# Substitutions in a minibinder against a pentapeptide repeat protein

The target is a pentapeptide repeat-containing protein from Chlorogloea sp. CCALA 695.

Target sequence: MYVDTNHLKETCLLEQEIDSLNSPIHFPRANLASIHLYGAYLVTAKLSAANLSGANLSQAILSCGDLSNANLIGANLSGAYLQKANIQKANLIATNLSNAELESANM

Starting binder: MKKELEKIYEKFKEELDKNFPDDKEIKKIIEEFYNEAYEAKSLEEVLKIKEEYVEKIIEAKPDDDKALNIFMLFVRQIIIVFLKNQ

A model of the two together, with the target as the first chain:
């Protein structure tokens, strides 16, 4: 699927407005182990400290997402769109990042 | 706007079937949310519908937050569509 990066950049600027409207969707330690999210639309997703171990996030659109401190052990992020995503302190042991788009990601 | 909603839901529904292959109740609850949100005329209406369905999901899955977590990820994308089109 082709992803229009200019529209993603505009969407990312809405992050704070989205957060204020959907009152703190905090998924700290959200249990999403082994979840199937192939190609999912997850722009600006709030996944800080989430358990995504073994998850299939191949081709997922995670631009501007917050994956800080997430458990990504063994997760598949191949071909994922992670532009401007926050991946600081995520556990990336055995994570597949082949062909992921990481422009301006915070690692 | 409606084409964007359809595109997001089509992908989400494919993944929902993989995550809950044998749970007809959760898939029905989420489908009903989408059908109501699809016809919503404002973001305020979507947010009201979302609160109703959060309660339904918690009732259906009181000991497991996986379905609620997936639902809230989906809702966030619906909210984005409405914000971009207002």
């Amino acid at each position: 699927m082709y992803v229009d990066t200019n529209h993603l950049k505009e969407t990312c600027l809405l992050e704070q407005e989205i957060d204020s409207l959907n009152s703190p969707i905090h998924f700290p330690r959200a249990n999403l182990a082994s979840i199937h999210l192939y190609g999912a639309y997850l722009v600006t997703a709030k996944l800080s400290a989430a358990n995504l171990s073994g998850a299939n996030l191949s081709q997922a659109i995670l631009s501007c997402g917050d994956l800080s401190n997430a458990n990504l052990i063994g997760a598949n992020l191949s071909g994922a769109y992670l532009q401007k995503a926050n991946i600081q302190k995520a556990n990336l042991i055995a994570t597949n990042l082949s062909n992921a788009e990481l422009e301006s990601a915070n690692m | 706007m409606k084409k964007e909603l359809e595109k997001i839901y089509e992908k989400f529904k494919e993944e929902l079937d993989k995550n809950f292959p044998d749970d007809k109740e959760i898939k029905k609850i989420i489908e009903e949310f989408y059908n109501e949100a699809y016809e919503a005329k404002s973001l305020e209406e979507v947010l009201k519908i979302k609160e109703e369905y959060v309660e339904k999901i918690i009732e259906a899955k009181p000991d497991d937050d996986k379905a609620l977590n997936i639902f809230m990820l989906f809702v966030r994308q619906i909210i984005i569509v409405f914000l971009k089109n207002q």

All structures and outcomes here are computed predictions, unverified by experiment.

## p.Lys66Arg + p.Leu83Trp

Q: In binder helix 4, Lys66 touches target Leu32 and hydrogen-bonds to the Ala33 backbone, while Leu83 meets target Glu17, Ile18 and Leu21. Any binding benefit from p.Lys66Arg + p.Leu83Trp?

A: None, the pair is a predicted liability. Arg66 keeps the bond but leaves target Leu32, and Trp83 trades target Glu17 for Leu14 and Glu15. Binder helix 1 loses contacts too, perhaps because the added bulk unsettles the fit.

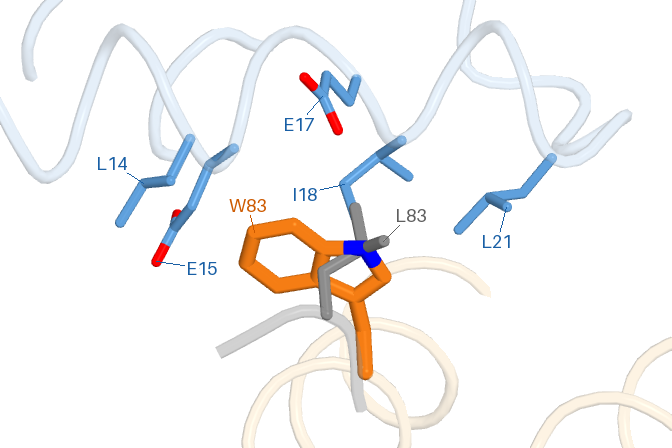
Binder p.Leu83Trp (old side chain gray, new orange) with target Leu14, Glu15, Glu17, Ile18 and Leu21 (blue). Throughout, dashed lines are the polar contacts of just the one model drawn; the text follows the consensus of the predictions, so the two can differ.

## p.Met72Leu

Q: Binder Met72, in helix 4, rests against target Ile25 and Phe27. Is the effect of p.Met72Leu on affinity positive, negative or null?

A: Strongly negative in the prediction, with no reliable docking. Branched leucine may lack the flexible reach this hydrophobic patch needs.

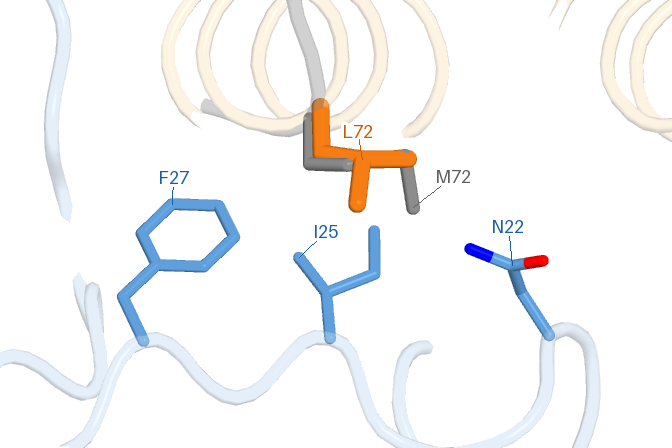
Binder p.Met72Leu with target Asn22, Ile25 and Phe27.

## p.Asp65Asn

Q: Binder Asp65, in helix 4, only grazes target Asn31. Is the p.Asp65Asn mutant predicted to be the better binder?

A: No, predicted far worse, and its placement becomes uncertain. The negative charge may matter, though so faint a contact cannot explain the drop.

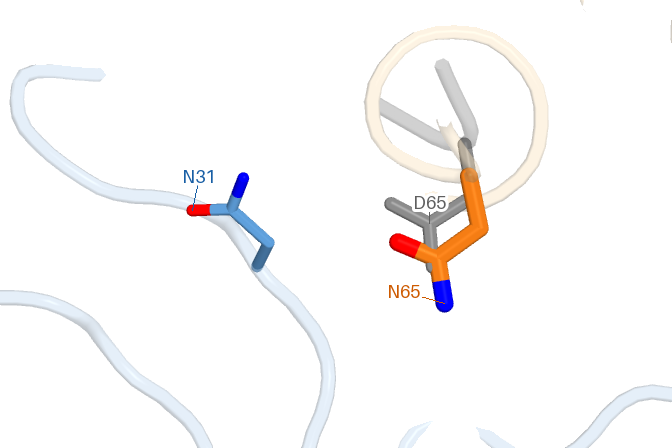
Binder p.Asp65Asn with target Asn31.

## p.Lys7Val + p.Leu43Ile

Q: Binder Lys7 (helix 1) lies against target Tyr41, and binder Leu43 (helix 3) brushes target Leu21. Does p.Lys7Val + p.Leu43Ile retain, exceed or fall short of the parent sequence's binding?

A: It is predicted to fall short. Ile43 settles onto target Leu21, but Val7 leaves target Tyr41, and binder Glu15 loses target Tyr38. Either substitution could be responsible.

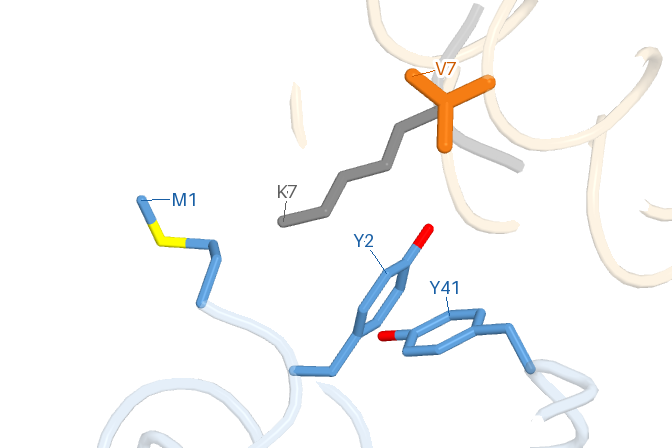
Binder p.Lys7Val with target Met1, Tyr2 and Tyr41.

## p.Asn69Tyr

Q: Binder Asn69, in helix 4, contacts target Phe27, Ala30 and Leu32. Before I order p.Asn69Tyr, does it hurt binding?

A: No, it is modelled as essentially neutral, and the parent sequence stays. The ring leaves target Ala30 and reaches Leu42 and Leu47, but the binder shifts and helix 1 loses contacts, possibly cancelling the gain.

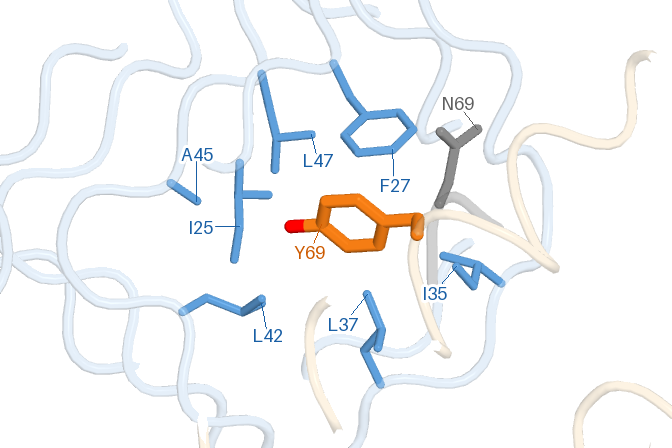
Binder p.Asn69Tyr with target Phe27, Leu42, Leu47 and neighbours.

## p.Leu73Ala

Q: Binder Leu73, in helix 4, nestles against target Leu42 and Leu47. Any binding benefit from p.Leu73Ala?

A: None, it is a large predicted liability, leaving no dependable binding mode. Alanine is probably too small to cover these leucines.

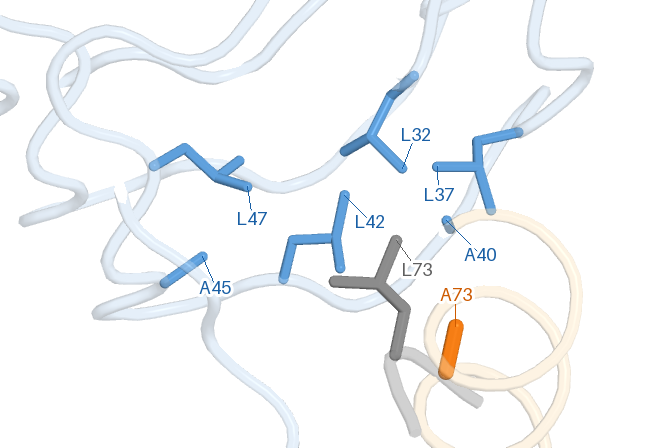
Binder p.Leu73Ala with target Leu42, Leu47 and neighbours.

## p.Gln77Glu

Q: Binder Gln77, in helix 4, touches target Tyr41 and Leu42 and hydrogen-bonds to the Val43 backbone. Is p.Gln77Glu positive, negative or null for affinity?

A: Sharply negative, as computed, with no convincing complex. Glutamate cannot donate the amide's hydrogen bond and may bury an unpaired charge.

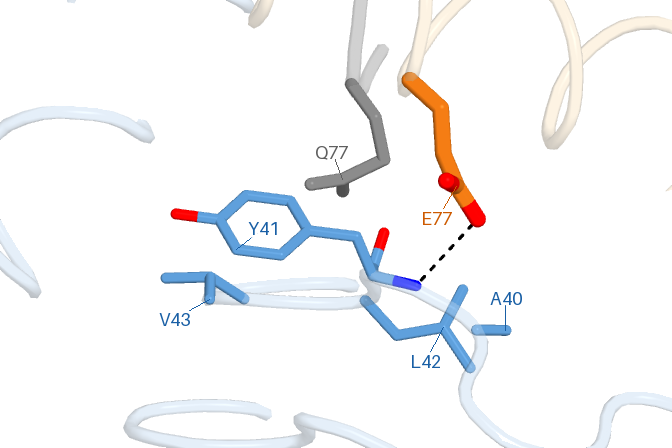
Binder p.Gln77Glu with target Ala40, Tyr41, Leu42 and Val43.

## p.Lys7Ser

Q: Binder Lys7 leans on target Tyr41. Is the p.Lys7Ser mutant predicted to bind better?

A: No, predicted worse. Ser7 makes no lasting contact. Valine also loses target Tyr41, suggesting that reaching this ring takes a long side chain.

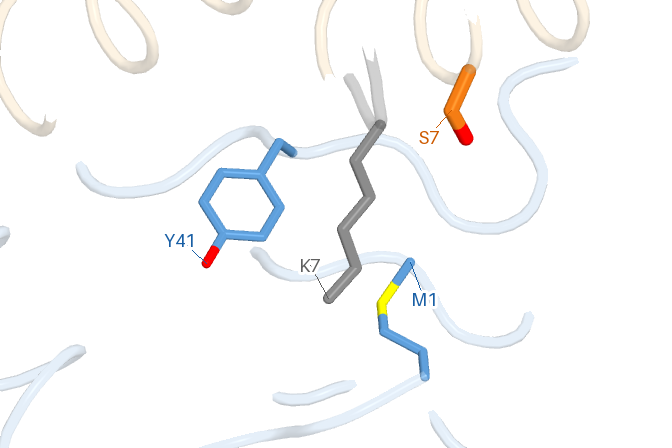
Binder p.Lys7Ser with target Met1 and Tyr41.

## p.Glu15Leu + p.Lys66Ile

Q: Binder Glu15, in helix 1, contacts target His36, Leu37 and Tyr38, hydrogen-bonding to the Tyr38 backbone. Binder Lys66 engages target Leu32 and Ala33. Does p.Glu15Leu + p.Lys66Ile retain, exceed or fall short of the parent sequence's binding?

A: It exceeds it in the prediction and becomes the parent sequence. Leu15 meets target Leu37 and Ala40, and Ile66 meets target Leu32 and Ile35. Hydrophobic packing plausibly outweighs the lost backbone bonds, though neither substitution can take sole credit.

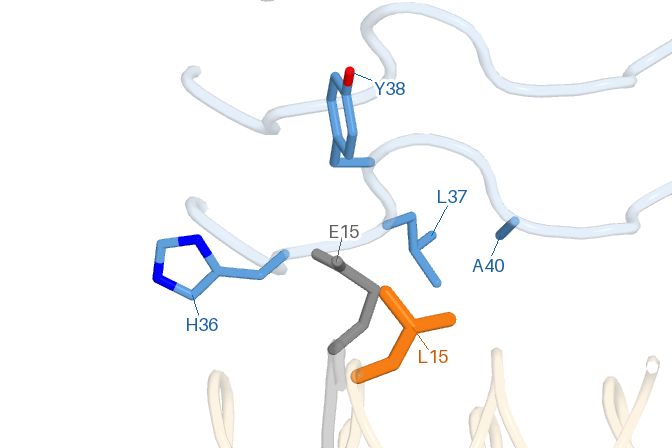
Binder p.Glu15Leu with target His36, Leu37, Tyr38 and Ala40.

## p.Lys11Phe + p.Ile79Gln

Q: Binder Lys11 (helix 1) lies along target Gly39, Ala40 and Tyr41, and binder Ile79 (helix 4) touches target Ile18 and Asn22. Before I order p.Lys11Phe + p.Ile79Gln, does it hurt binding?

A: Yes, predicted binding suffers badly. Phe11 loses target Tyr41, while Gln79 hydrogen-bonds to target Asn22 but gives up Ile18. The new bond may not repay the lost packing.

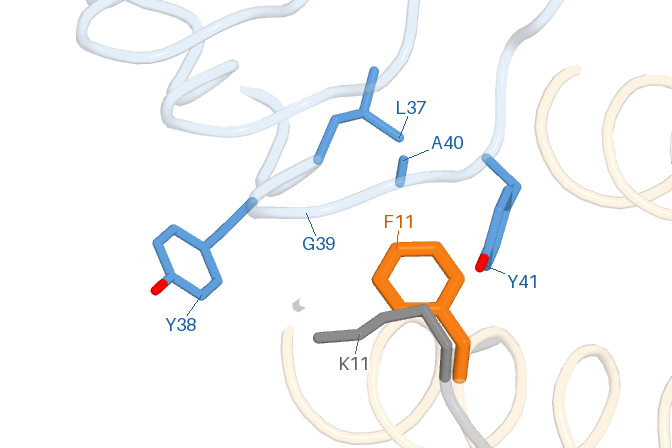
Binder p.Lys11Phe with target Leu37 through Tyr41.

## p.Asn19Asp + p.Val75Ile

Q: Binder Asn19 (helix 1) touches target His36 and hydrogen-bonds to its backbone, while binder Val75 (helix 4) skims target Asn22. Any benefit from p.Asn19Asp + p.Val75Ile?

A: None, it is a predicted liability. Asp19 adds a bond to target His36 and contact with Ile35, and Ile75 stays marginal. Binder Asp65 loses target Asn31, but the contacts give no clear explanation.

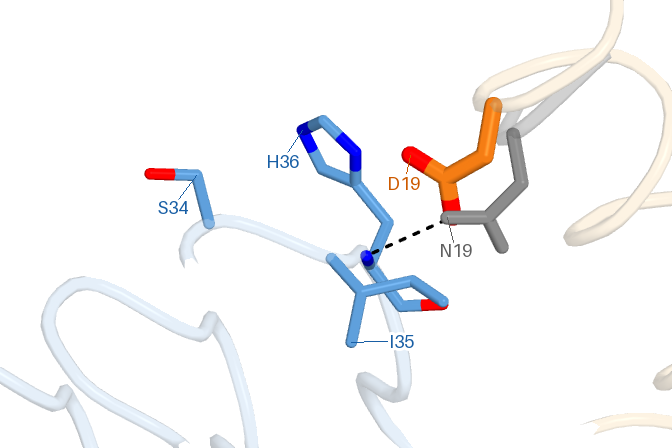
Binder p.Asn19Asp with target Ser34, Ile35 and His36.

## p.Asn69His

Q: Binder Asn69 now touches target Phe27 and Leu32. Is the effect of p.Asn69His positive, negative or null?

A: Strongly negative for modelled affinity. The binder docks differently, with His69 against target Leu8 and Leu14. Since tyrosine is tolerated in the starting sequence, size alone seems an unlikely cause. Histidine's polar ring may suit the original patch poorly.

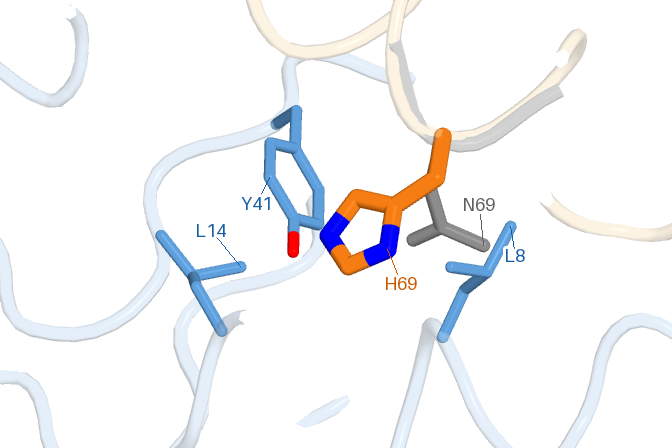
Binder p.Asn69His, with the old binder overlaid on the new pose, beside target Leu8, Leu14 and Tyr41.

## p.Phe12Leu

Q: Binder Phe12, in helix 1, hardly reaches target Tyr41. Is the p.Phe12Leu mutant predicted to be the better binder?

A: No, predicted far worse. Leu12 has no persistent target contact, and the binder shifts, losing contacts with target Asn31 and Leu32. Phenylalanine may brace the binder's own helices.

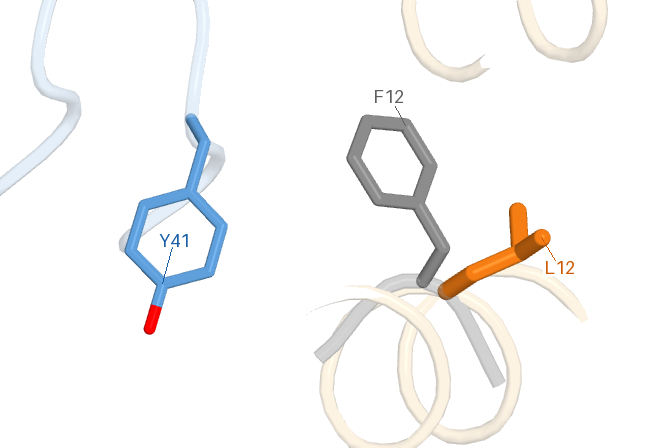
Binder p.Phe12Leu with target Tyr41.

## p.Pro62Lys

Q: Binder Pro62 sits in a loop without stable target contact. Does p.Pro62Lys retain, exceed or fall short of the parent sequence's binding?

A: It is predicted to exceed it and is carried forward. Lys62 also stays clear, while binder Asn19, Leu73 and Leu83 regain target Ile35, Leu47 and Ile18, respectively. A more flexible loop might help the helices settle.

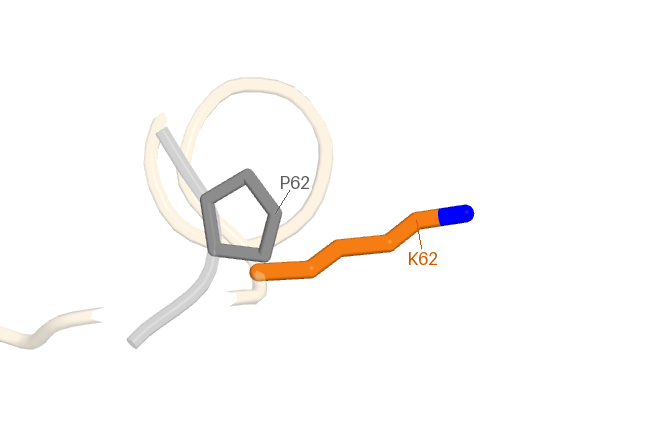
Binder p.Pro62Lys, with no target residue near enough to draw.

## p.Asn69Leu

Q: Binder Asn69 now contacts target Phe27 and Ala30. Before p.Asn69Leu goes on the order sheet, does it hurt binding?

A: No, it is predicted to help and joins the parent sequence. The binder shifts, with Leu69 against target Phe27 and Leu32, and binder Asp65 bonding to the target's Asn31 backbone. Compact, nonpolar leucine probably fits this greasy patch better than asparagine, histidine or tyrosine.

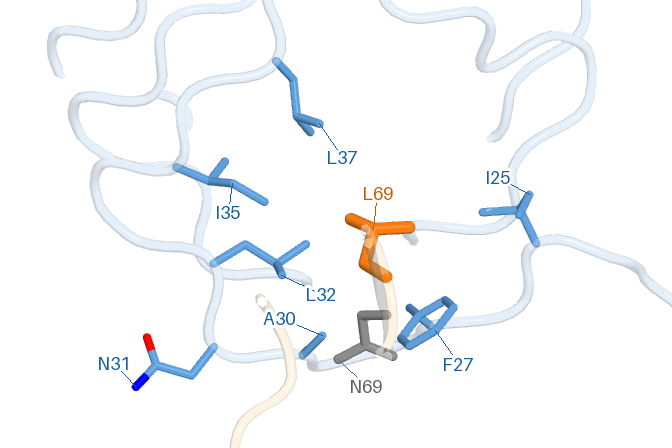
Binder p.Asn69Leu with target Phe27, Ala30, Leu32 and neighbours.

## p.Ile66Leu

Q: Binder Ile66 rests on target Leu32 and Ile35. Any binding benefit from p.Ile66Leu?

A: None, expected binding weakens. Leu66 keeps the same partners, so the contacts do not explain the loss.

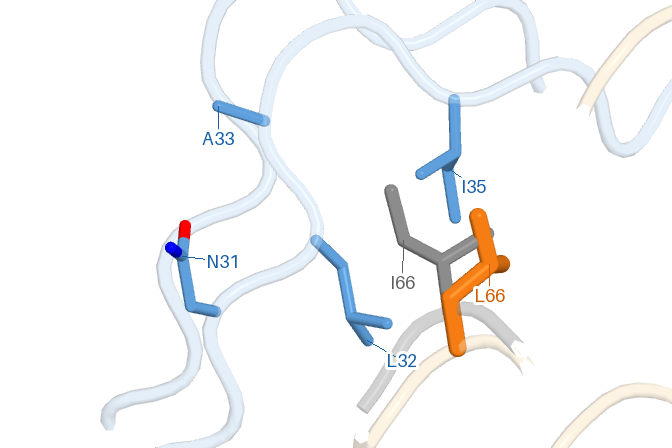
Binder p.Ile66Leu with target Asn31, Leu32, Ala33 and Ile35.

## p.Ile66Lys

Q: With binder Ile66 still on target Leu32 and Ile35, is the reversion p.Ile66Lys positive, negative or null?

A: About null for predicted affinity, so Ile66 stays. Lys66 keeps both partners and hydrogen-bonds to the target's Ala33 backbone. This hints that p.Glu15Leu drives the earlier paired gain, although the background has since changed.

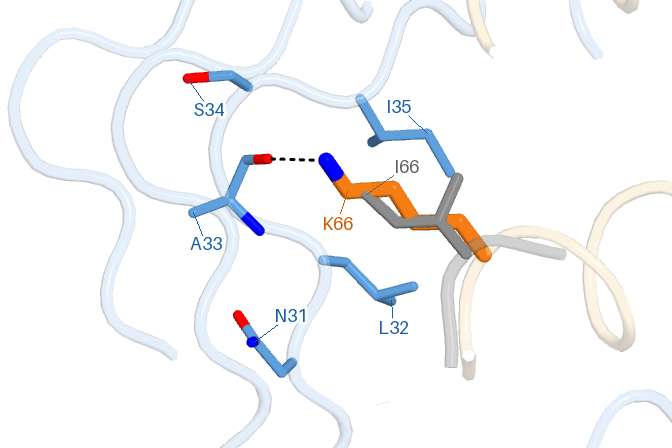
Binder p.Ile66Lys with target Asn31 through Ile35.

## p.Asn19Ser + p.Lys50Trp

Q: Binder Asn19 hydrogen-bonds to the target's His36 backbone, and binder Lys50 (helix 3) grazes target Asn22 and Ser23. Is p.Asn19Ser + p.Lys50Trp predicted to bind better?

A: No, predicted far worse. Ser19 loses its hold, and Trp50 only brushes target Asn22. Serine is probably too short for the bond, though tryptophan may share the blame.

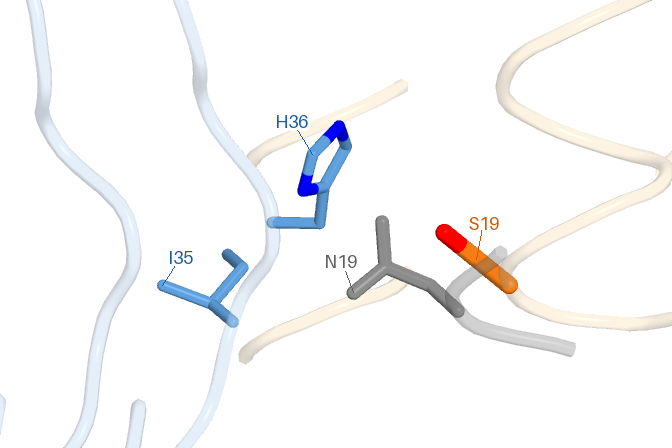
Binder p.Asn19Ser with target Ile35 and His36.

## p.Glu15Leu + p.Pro62Lys + p.Lys66Ile + p.Asn69Leu

The best design carries these substitutions. It is predicted to bind far better than the start, with a confidently modelled interface.

Final binder: MKKELEKIYEKFKELLDKNFPDDKEIKKIIEEFYNEAYEAKSLEEVLKIKEEYVEKIIEAKKDDDIALLIFMLFVRQIIIVFLKNQ

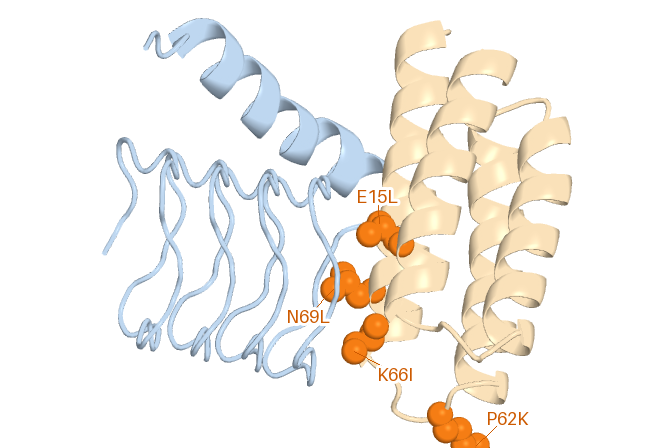
The final complex, target pale blue and binder pale orange, with substituted side chains as orange spheres.

## What this target wants from a binder

The predictions favor a largely hydrophobic face on binder helix 4. That means leucine at 69 for target Phe27 and Leu32, methionine at 72 for target Phe27, and leucine at 73 for target Ile25 and Leu42. At binder position 66, isoleucine or lysine is preferred to leucine. Binder Ile80 and Leu83 extend this face to target Ile18 and Leu21, and binder Leu15 covers target Leu37 from helix 1.

Hydrogen bonds to the target's backbone complete the modelled interface: binder Asn19, Asp65 and Arg76 reach target His36, Asn31 and Val43, respectively. The predictions also favor neutral glutamine at binder position 77, beside target Tyr41, and lysine over proline at loop position 62.

They argue against shrinking binder Lys7, Phe12 or Leu73, neutralizing Asp65, or placing histidine at 69, leucine at 72 or glutamate at 77. Even conservative substitutions with little target contact can carry a large predicted cost.